The target was an acyl carrier protein from Actinomycetes, a member of a family of small helical proteins that hold growing acyl chains during biosynthesis.

Target sequence: MENLGVFETLREAIVETLPELEPADIRADDTLRDLGANSVDRMNIISETLEAQDLKVSMVEFGELRTLQEIVDLIEKKRAAAAQ

Starting binder, a minibinder of 94 residues: SPEEEYKAALKKAARALLEKVAREAAKEPDGHEILIGWAALLYHFILEDRGDMTEEEIKREVEKLREALEKGSKEGASLEELVEAALKVMYKKI

Folding the sequences together gives this model.
């Protein structure tokens, strides 16, 4: 299930970085690589999403994630931890 | 050539990204850990895009970079020195 807010933030960062993509074609089971993001694009997309969530966290865990849903789930986890 | 132009642009982008991360990391008490994590993630993506490495090989290479940067950090390397060390490794793989 998509998390409201975080996924939309991620989708916005994807479209900003890869403006040829239509927002409606960006789905939770996609991967950034298959959407056409190169290595730095993927870093910028994740960075922009975290900035929008006001999070400053270590990013190594994102390297093993494949889908947008997995990225969203990790960000939500970090967001919840930061709120404590 | 178009290929060499792409690689040069990617190297420039990688430098710009890590320099930005270093500037933001400098504001945090755990800034070295933050920078090292970002460098490790970027390296993982770079190695994935090569297409000639297994996941196990990628993880091993990423861990080697992380360990080298952590050692440098413990020995007093600045954030800027860590950026340069990371880019030196990454440029060889781009």
């Amino acid at each position: 299930m998509e998390n409201l807010g975080v996924f939309e933030t991620l989708r916005e960062a994807i479209v900003e970085t890869l403006p040829e993509l239509e927002p409606a074609d960006i789905r939770a089971d996609d991967t950034l690589r298959d959407l056409g993001a190169n290595s730095v694009d993927r870093m910028n997309i994740i960075s922009e999403t975290l900035e929008a969530q006001d999070l400053k966290v270590s990013m190594v865990e994102f390297g093993e994630l494949r889908t947008l849903q997995e990225i969203v789930d990790l960000i939500e986890k970090k967001r919840a931890a930061a709120a404590q | 050539s178009p290929e060499e132009e792409y690689k040069a642009a990617l190297k420039k982008a990688a430098r710009a990204l890590l320099e930005k991360v270093a500037r933001e990391a400098a504001k945090e008490p755990d800034g070295h850990e933050i920078l090292i994590g970002w460098a490790a993630l970027l390296y993982h993506f770079i190695l994935e895009d090569r297409g000639d490495m297994t996941e196990e090989e990628i993880k091993r290479e990423v861990e080697k970079l992380r360990e080298a940067l952590e050692k440098g950090s413990k020995e007093g390397a600045s954030l800027e020195e860590l950026v340069e060390a990371a880019l030196k490794v990454m440029y060889k793989k781009i």

The site on the target centred on a helical stretch bearing Ser39, Val40, Arg42, Met43 and Ile46, together with Met59, Phe62 and Gly63. Charged residues, including Arg33, Glu51, Lys56, Glu64 and Arg66, bordered it. The binder met this surface mainly through its first two helices. Every structure and binding effect described here was predicted by computation, and none was measured. Each round mutated the incumbent, the best design up to that point, and was compared with it.

Round 1 put methionine in place of Glu28, isoleucine in place of Leu42 and leucine in place of Phe45. The predicted effect was negative. Leu42 had rested on the target's Ser39, Val40 and Met43, and Phe45 on its Ser39, Arg42, Met43 and Ile46, while Glu28 only grazed its Lys56. The variant could not be placed reliably. Reshaping two central hydrophobic side chains may have spoiled the fit, though no mutation could be singled out.

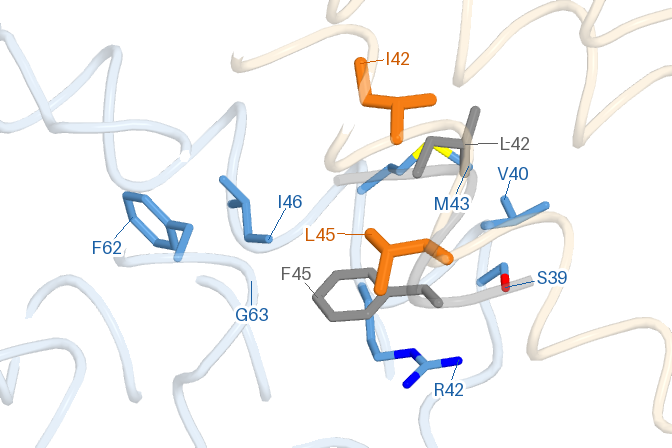
Leucine in place of Phe45 and isoleucine in place of Leu42 near the target's Val40, Arg42 and Met43, with old side chains gray, new ones orange and target residues blue. Throughout, dashed lines are the polar contacts of just the one model drawn; the description keeps to bonds found in a majority of the models.

Round 2 tried glutamine in place of Asp49, and the design was predicted to bind much worse. The aspartate had formed salt bridges with the target's Arg33 and Arg42 and a hydrogen bond to the backbone of its Ser39. With glutamine, no dependable binding mode emerged. A longer, neutral side chain cannot form salt bridges, which suggested that this basic patch needed a negative charge.

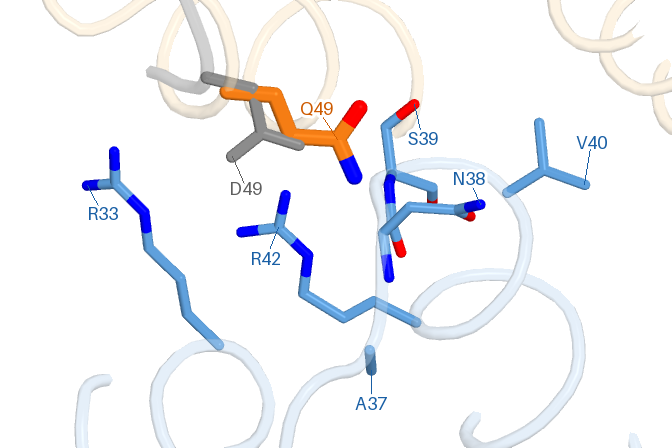
Glutamine in place of Asp49, laid onto the earlier design's pose beside the target's Arg33, Ser39 and Arg42.

Valine in place of Leu10, in round 3, had a negative predicted effect. Leucine had packed against the target's Val40, which the shorter valine hardly reached. The binder's Asp49 also lost its salt bridge to the target's Arg33, while gaining a hydrogen bond to its Ser39. Position 10 appeared to need leucine's hydrophobic reach.

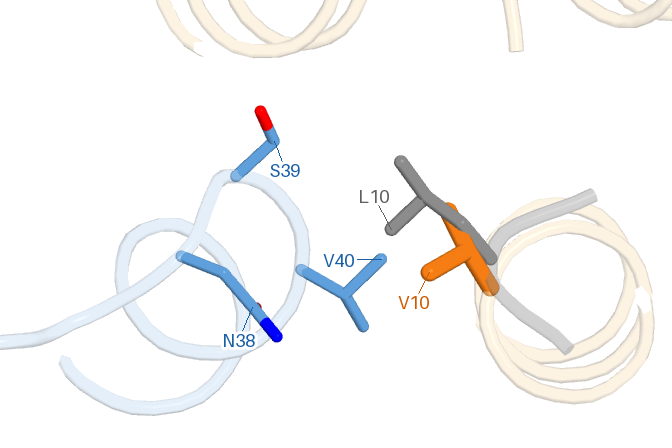
Valine in place of Leu10 beside the target's Asn38, Ser39 and Val40.

Round 4 combined threonine in place of His44 with histidine in place of Asp49. Predicted binding was much worse. His44 had lain against the target's Gly63 and hydrogen-bonded to its backbone, and Asp49 had paired with the target's arginines. The variant's position was uncertain. Losing the carboxylate could have been enough, as in round 2, so little was learned about threonine.

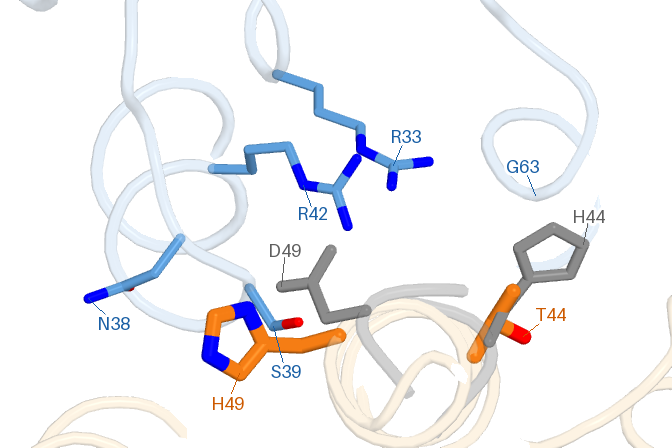
Histidine in place of Asp49 and threonine in place of His44, with the target's Arg33, Arg42 and Gly63.

In round 5, with valine in place of Leu41 and asparagine in place of Lys93, the predicted effect was strongly positive. Leu41 had contacted the target's Met43 and Phe62. Valine kept Met43 and exchanged Phe62 for Met59, Val60 and Gly63, while the binder's His44 stopped packing on Gly63. Position 93, in the fourth helix, had no stable target contact before or after. The smaller valine may have let the second helix settle differently, but the mutations were not tested separately. Both were carried into the new incumbent.

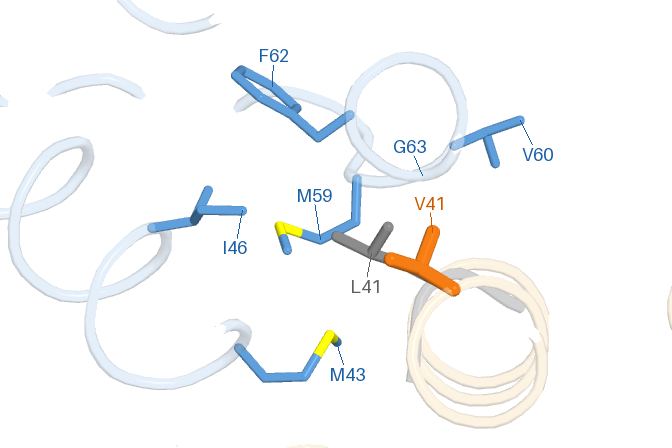
Valine in place of Leu41 among the target's Met43, Met59, Val60, Phe62 and Gly63.

Round 6 introduced isoleucine in place of Phe45 and leucine in place of Ile46, giving a design predicted to bind far worse. The phenylalanine ring had spanned the target's Ser39, Arg42, Met43 and Gly63, whereas Ile46 only brushed its Ser39. No trustworthy complex was obtained. Removal of the broad, flat ring seemed the likelier cause.

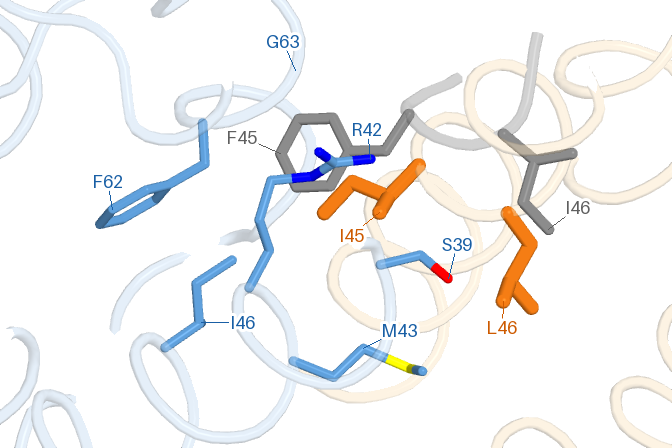
Isoleucine in place of Phe45 and leucine in place of Ile46 near the target's Ser39, Arg42 and Met43.

Round 7 tested arginine in place of His44, and the predicted effect was positive. In the incumbent, histidine made only glancing contact with the target's Gly63 and Glu64. Arginine lay against Gly63 and hydrogen-bonded to its backbone. Glycine leaves its main chain exposed, and a long, flexible hydrogen-bond donor was probably better able to reach it. This design became the incumbent.

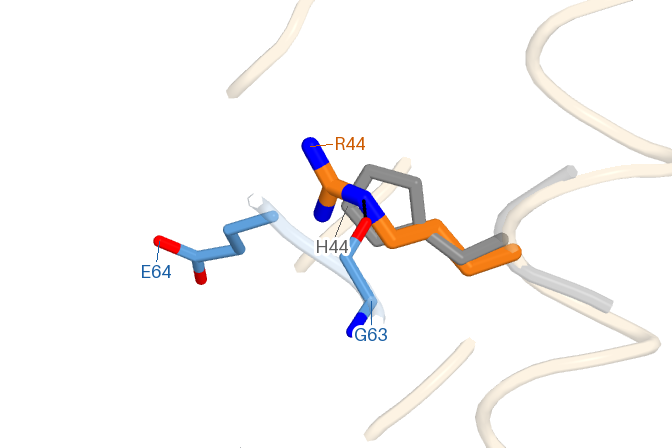
Arginine in place of His44 beside the target's Gly63 and Glu64.

Round 8 brought lysine in place of Glu28, isoleucine in place of Phe45 and serine in place of Glu48. The variant was predicted to bind much worse. Glu28, in a binder loop, had been forming a salt bridge with the target's Lys56, and Glu48 with its Arg42. The variant had no reliable placement. It gave up acidic partners for basic target residues along with the central ring, and any of these losses could have mattered.

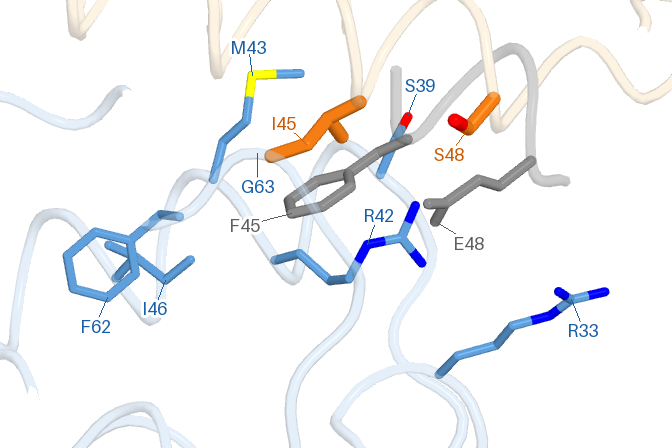
Isoleucine in place of Phe45 and serine in place of Glu48, with the target's Arg33, Arg42, Met43 and Ile46.

For lysine in place of Leu10 and aspartate in place of Ala13, in round 9, the predicted effect was negative. Both original residues had packed on the target's Val40. Asp13 still did, but Lys10 merely skimmed the target's Ser39, and the salt bridge from the binder's Lys20 to the target's Glu51 disappeared. Charged groups were probably poor neighbours for a nonpolar valine.

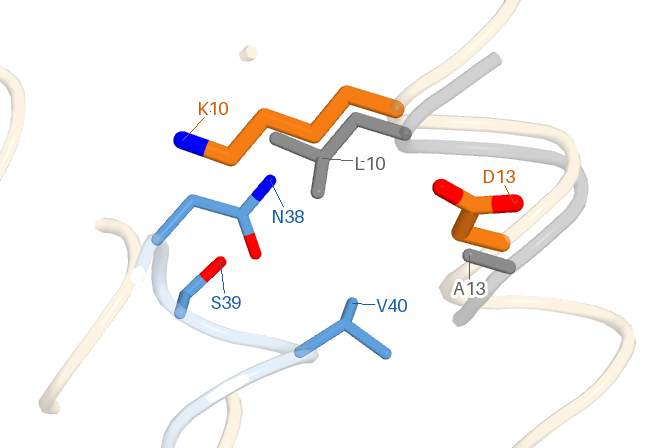
Lysine in place of Leu10 and aspartate in place of Ala13 around the target's Ser39 and Val40.

Round 10 placed methionine in place of Leu17, tryptophan in place of Glu28 and tyrosine in place of Leu42. The predicted effect was strongly negative. Tyr42 kept leucine's partners, but Met17 held only the target's Met43 and lost its Val40, as did the binder's Leu10 and Ala13. Trp28 touched the target's Lys56 without the former salt bridge, and the binder's Lys20 lost its pairing with Glu51. The bulky tyrosine may have pushed the first helix off Val40, although its role was not isolated.

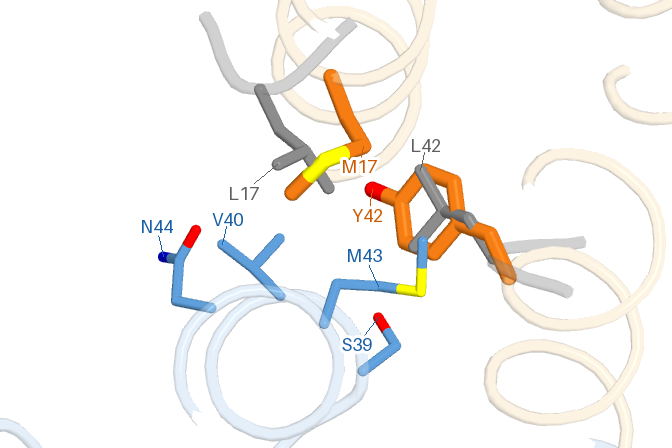
Tyrosine in place of Leu42 and methionine in place of Leu17 near the target's Ser39, Val40 and Met43.

With phenylalanine in place of Leu42, round 11 was predicted to bind worse. The ring met the same target residues, Ser39, Val40 and Met43. Hydrogen bonds even appeared between the binder's Tyr6 and the target's Asn38 and, through backbone, between Phe45 and the target's Arg42. These contacts did not explain the decline; leucine may simply have matched the space better.

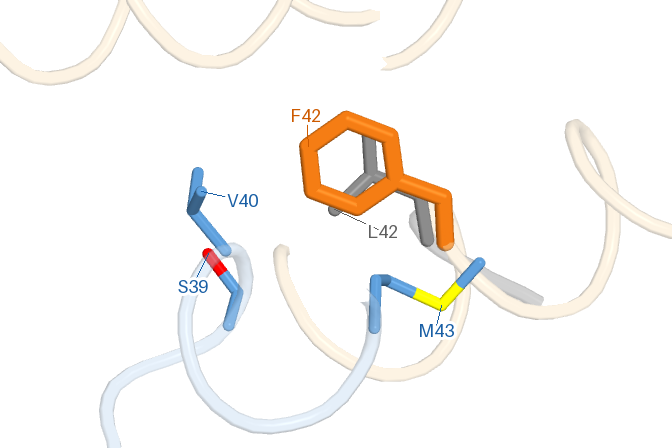
Phenylalanine in place of Leu42 against the target's Ser39, Val40 and Met43.

Round 12 paired leucine in place of Val41 with tryptophan in place of Phe45, and predicted binding became far worse. Both positions had contacted the target's Met43 and Gly63, and the enlarged pair yielded no convincing complex. Since the starting design had accommodated Leu41, crowding by tryptophan was the more plausible explanation.

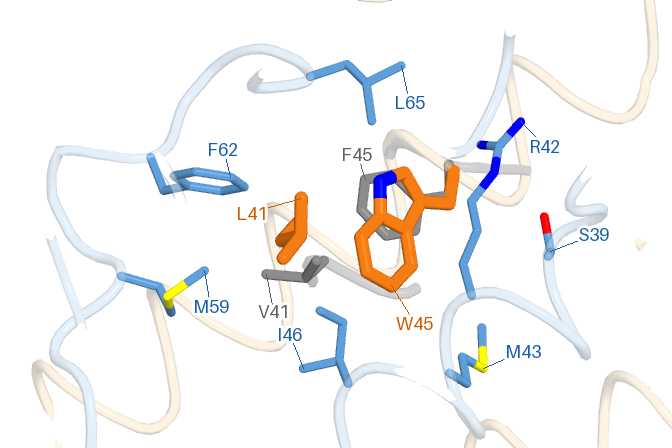
Tryptophan in place of Phe45 and leucine in place of Val41, with the target's Met43, Ile46, Met59 and Phe62.

Isoleucine in place of Leu17 and tyrosine in place of Phe45 made up round 13, whose predicted effect was strongly negative. Ile17 kept the target's Met43 but traded Val40 for the polar Asn44. Tyr45 gained a backbone hydrogen bond with the target's Arg42, yet no longer packed on its Ile46 or Gly63. Each mutation thus gave up a hydrophobic partner, and either could have contributed.

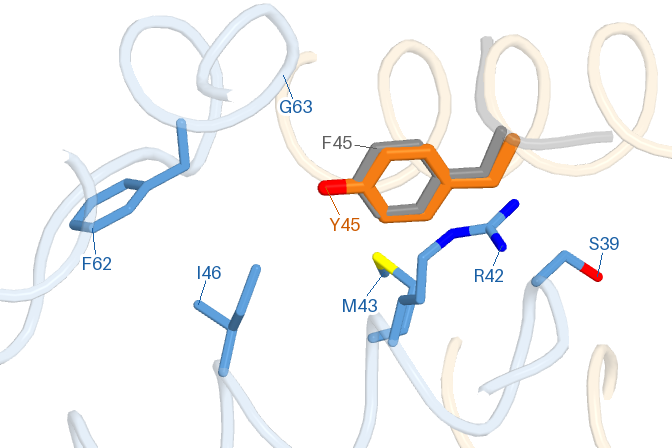
Tyrosine in place of Phe45 among the target's Ser39, Arg42, Met43, Ile46 and Gly63.

Round 14 used tyrosine in place of Arg44 and aspartate in place of Glu48. This design was predicted to bind much worse. Tyrosine scarcely met the target's Gly63 and lacked arginine's hydrogen bond. Glu48 had made a salt bridge with the target's Arg42 and a backbone hydrogen bond with its Arg33; the shorter aspartate was left with a salt bridge to Arg33. Reach therefore seemed to matter as well as charge, though the two effects could not be separated.

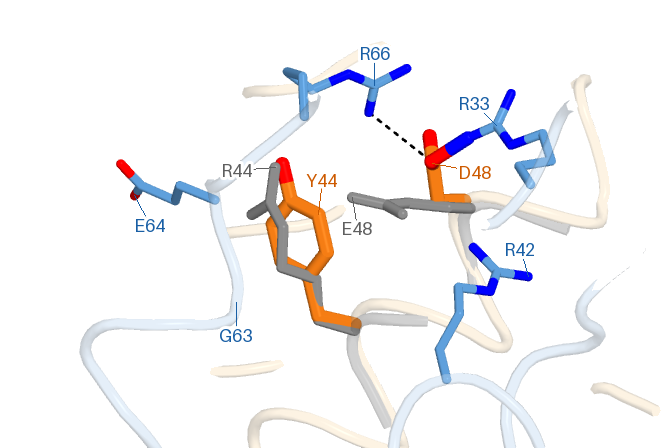
Aspartate in place of Glu48 and tyrosine in place of Arg44, with the target's Arg33, Arg42 and Gly63.

In round 15, valine in place of Glu3, tyrosine in place of Trp38 and leucine in place of Val41 together had a positive predicted effect. Position 3 stayed clear of steady target contact. Tyr38 covered the target's Met43, Ser47 and Met59, as tryptophan had. Leu41 kept Met43 and Met59 and regained Phe62 at the expense of Val60 and Gly63, while the binder's Lys20 lost its salt bridge to Glu51. A smaller ring at 38 may have suited a larger neighbour at 41, but no mutation earned individual credit. All three passed into the new incumbent.

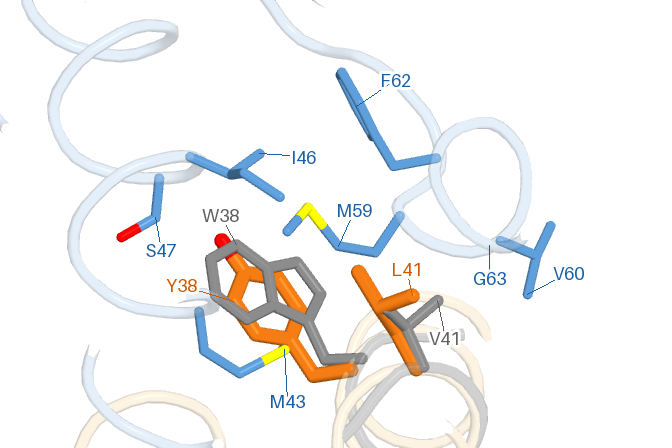
Leucine in place of Val41 and tyrosine in place of Trp38, with the target's Met43, Ser47, Met59 and Phe62.

Round 16 tried valine in place of Ala14, leucine in place of Ile34 and alanine in place of Leu42. Much worse binding was predicted. Position 14 still only grazed the target's Val40, and Leu34 found new contacts with its Lys56 and Val57. Ala42 retained Met43 but lost Ser39 and Val40, and the binder's Glu48 lost its salt bridges to the target's Arg42 and Arg66. Gains at the edge apparently could not offset thinner central packing and lost charge pairing.

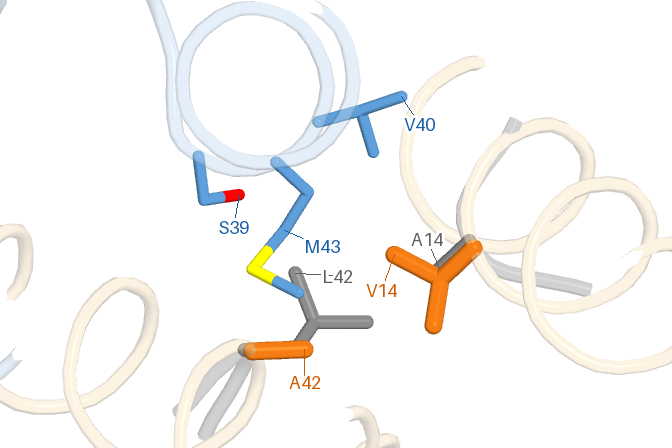
Alanine in place of Leu42 and valine in place of Ala14 near the target's Ser39, Val40 and Met43.

Round 17 combined alanine in place of Leu10, phenylalanine in place of Tyr38 and phenylalanine in place of Ile46, with a strongly negative predicted effect. Leu10 had packed on the target's Asn38 and Val40, whereas alanine held no lasting contact. Phe38 kept tyrosine's partners. Phe46 pressed against the target's Ser39, and new hydrogen bonds formed with that serine. The loss at position 10 echoed round 3, although the other mutations could also have contributed.

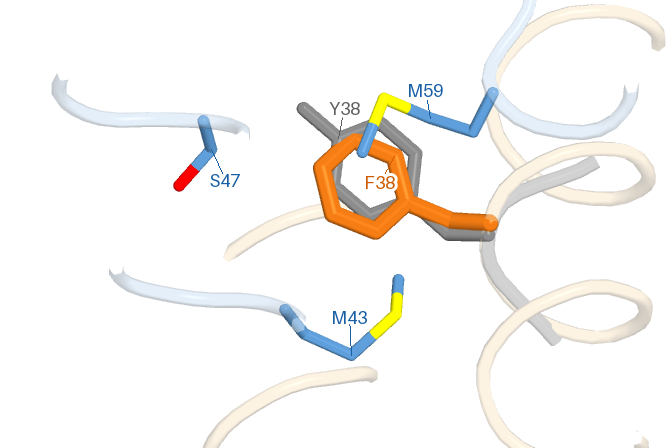
Phenylalanine in place of Tyr38 against the target's Met43, Ser47 and Met59.

The best design overall came from round 15. It had a confidently modelled interface and was predicted to bind far better than the start. It carried Val3, Tyr38, Arg44 and Asn93, with position 41 back at leucine.

Final sequence: SPVEEYKAALKKAARALLEKVAREAAKEPDGHEILIGYAALLYRFILEDRGDMTEEEIKREVEKLREALEKGSKEGASLEELVEAALKVMYKNI

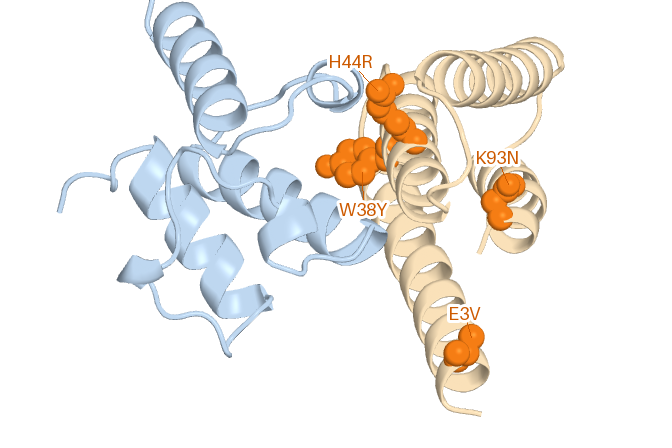
The final complex, with the target pale blue, the binder pale orange and side chains that differ from the start as orange spheres.

For this target, the predictions favored a closely fitted hydrophobic centre over its Val40 and Met43. On the binder, that meant leucines at 10, 17 and 42, a small nonpolar residue at 13, and phenylalanine at 45, although 13, 17 and 45 were never mutated alone. An aromatic residue at 38 and an aliphatic one at 41 covered the target's Met43 and Met59, with tyrosine and leucine the pair in the best design.

Around that centre, the predictions favored the binder's Asp49 and Glu48 facing the target's Arg33, Arg42 and Arg66, and Arg44 reaching the backbone of the target's Gly63. Glu28 supplied a further salt bridge to the target's Lys56. They disfavored removing those acids, shortening Leu10, putting charges beside the target's Val40, and making position 42 or 45 larger or smaller.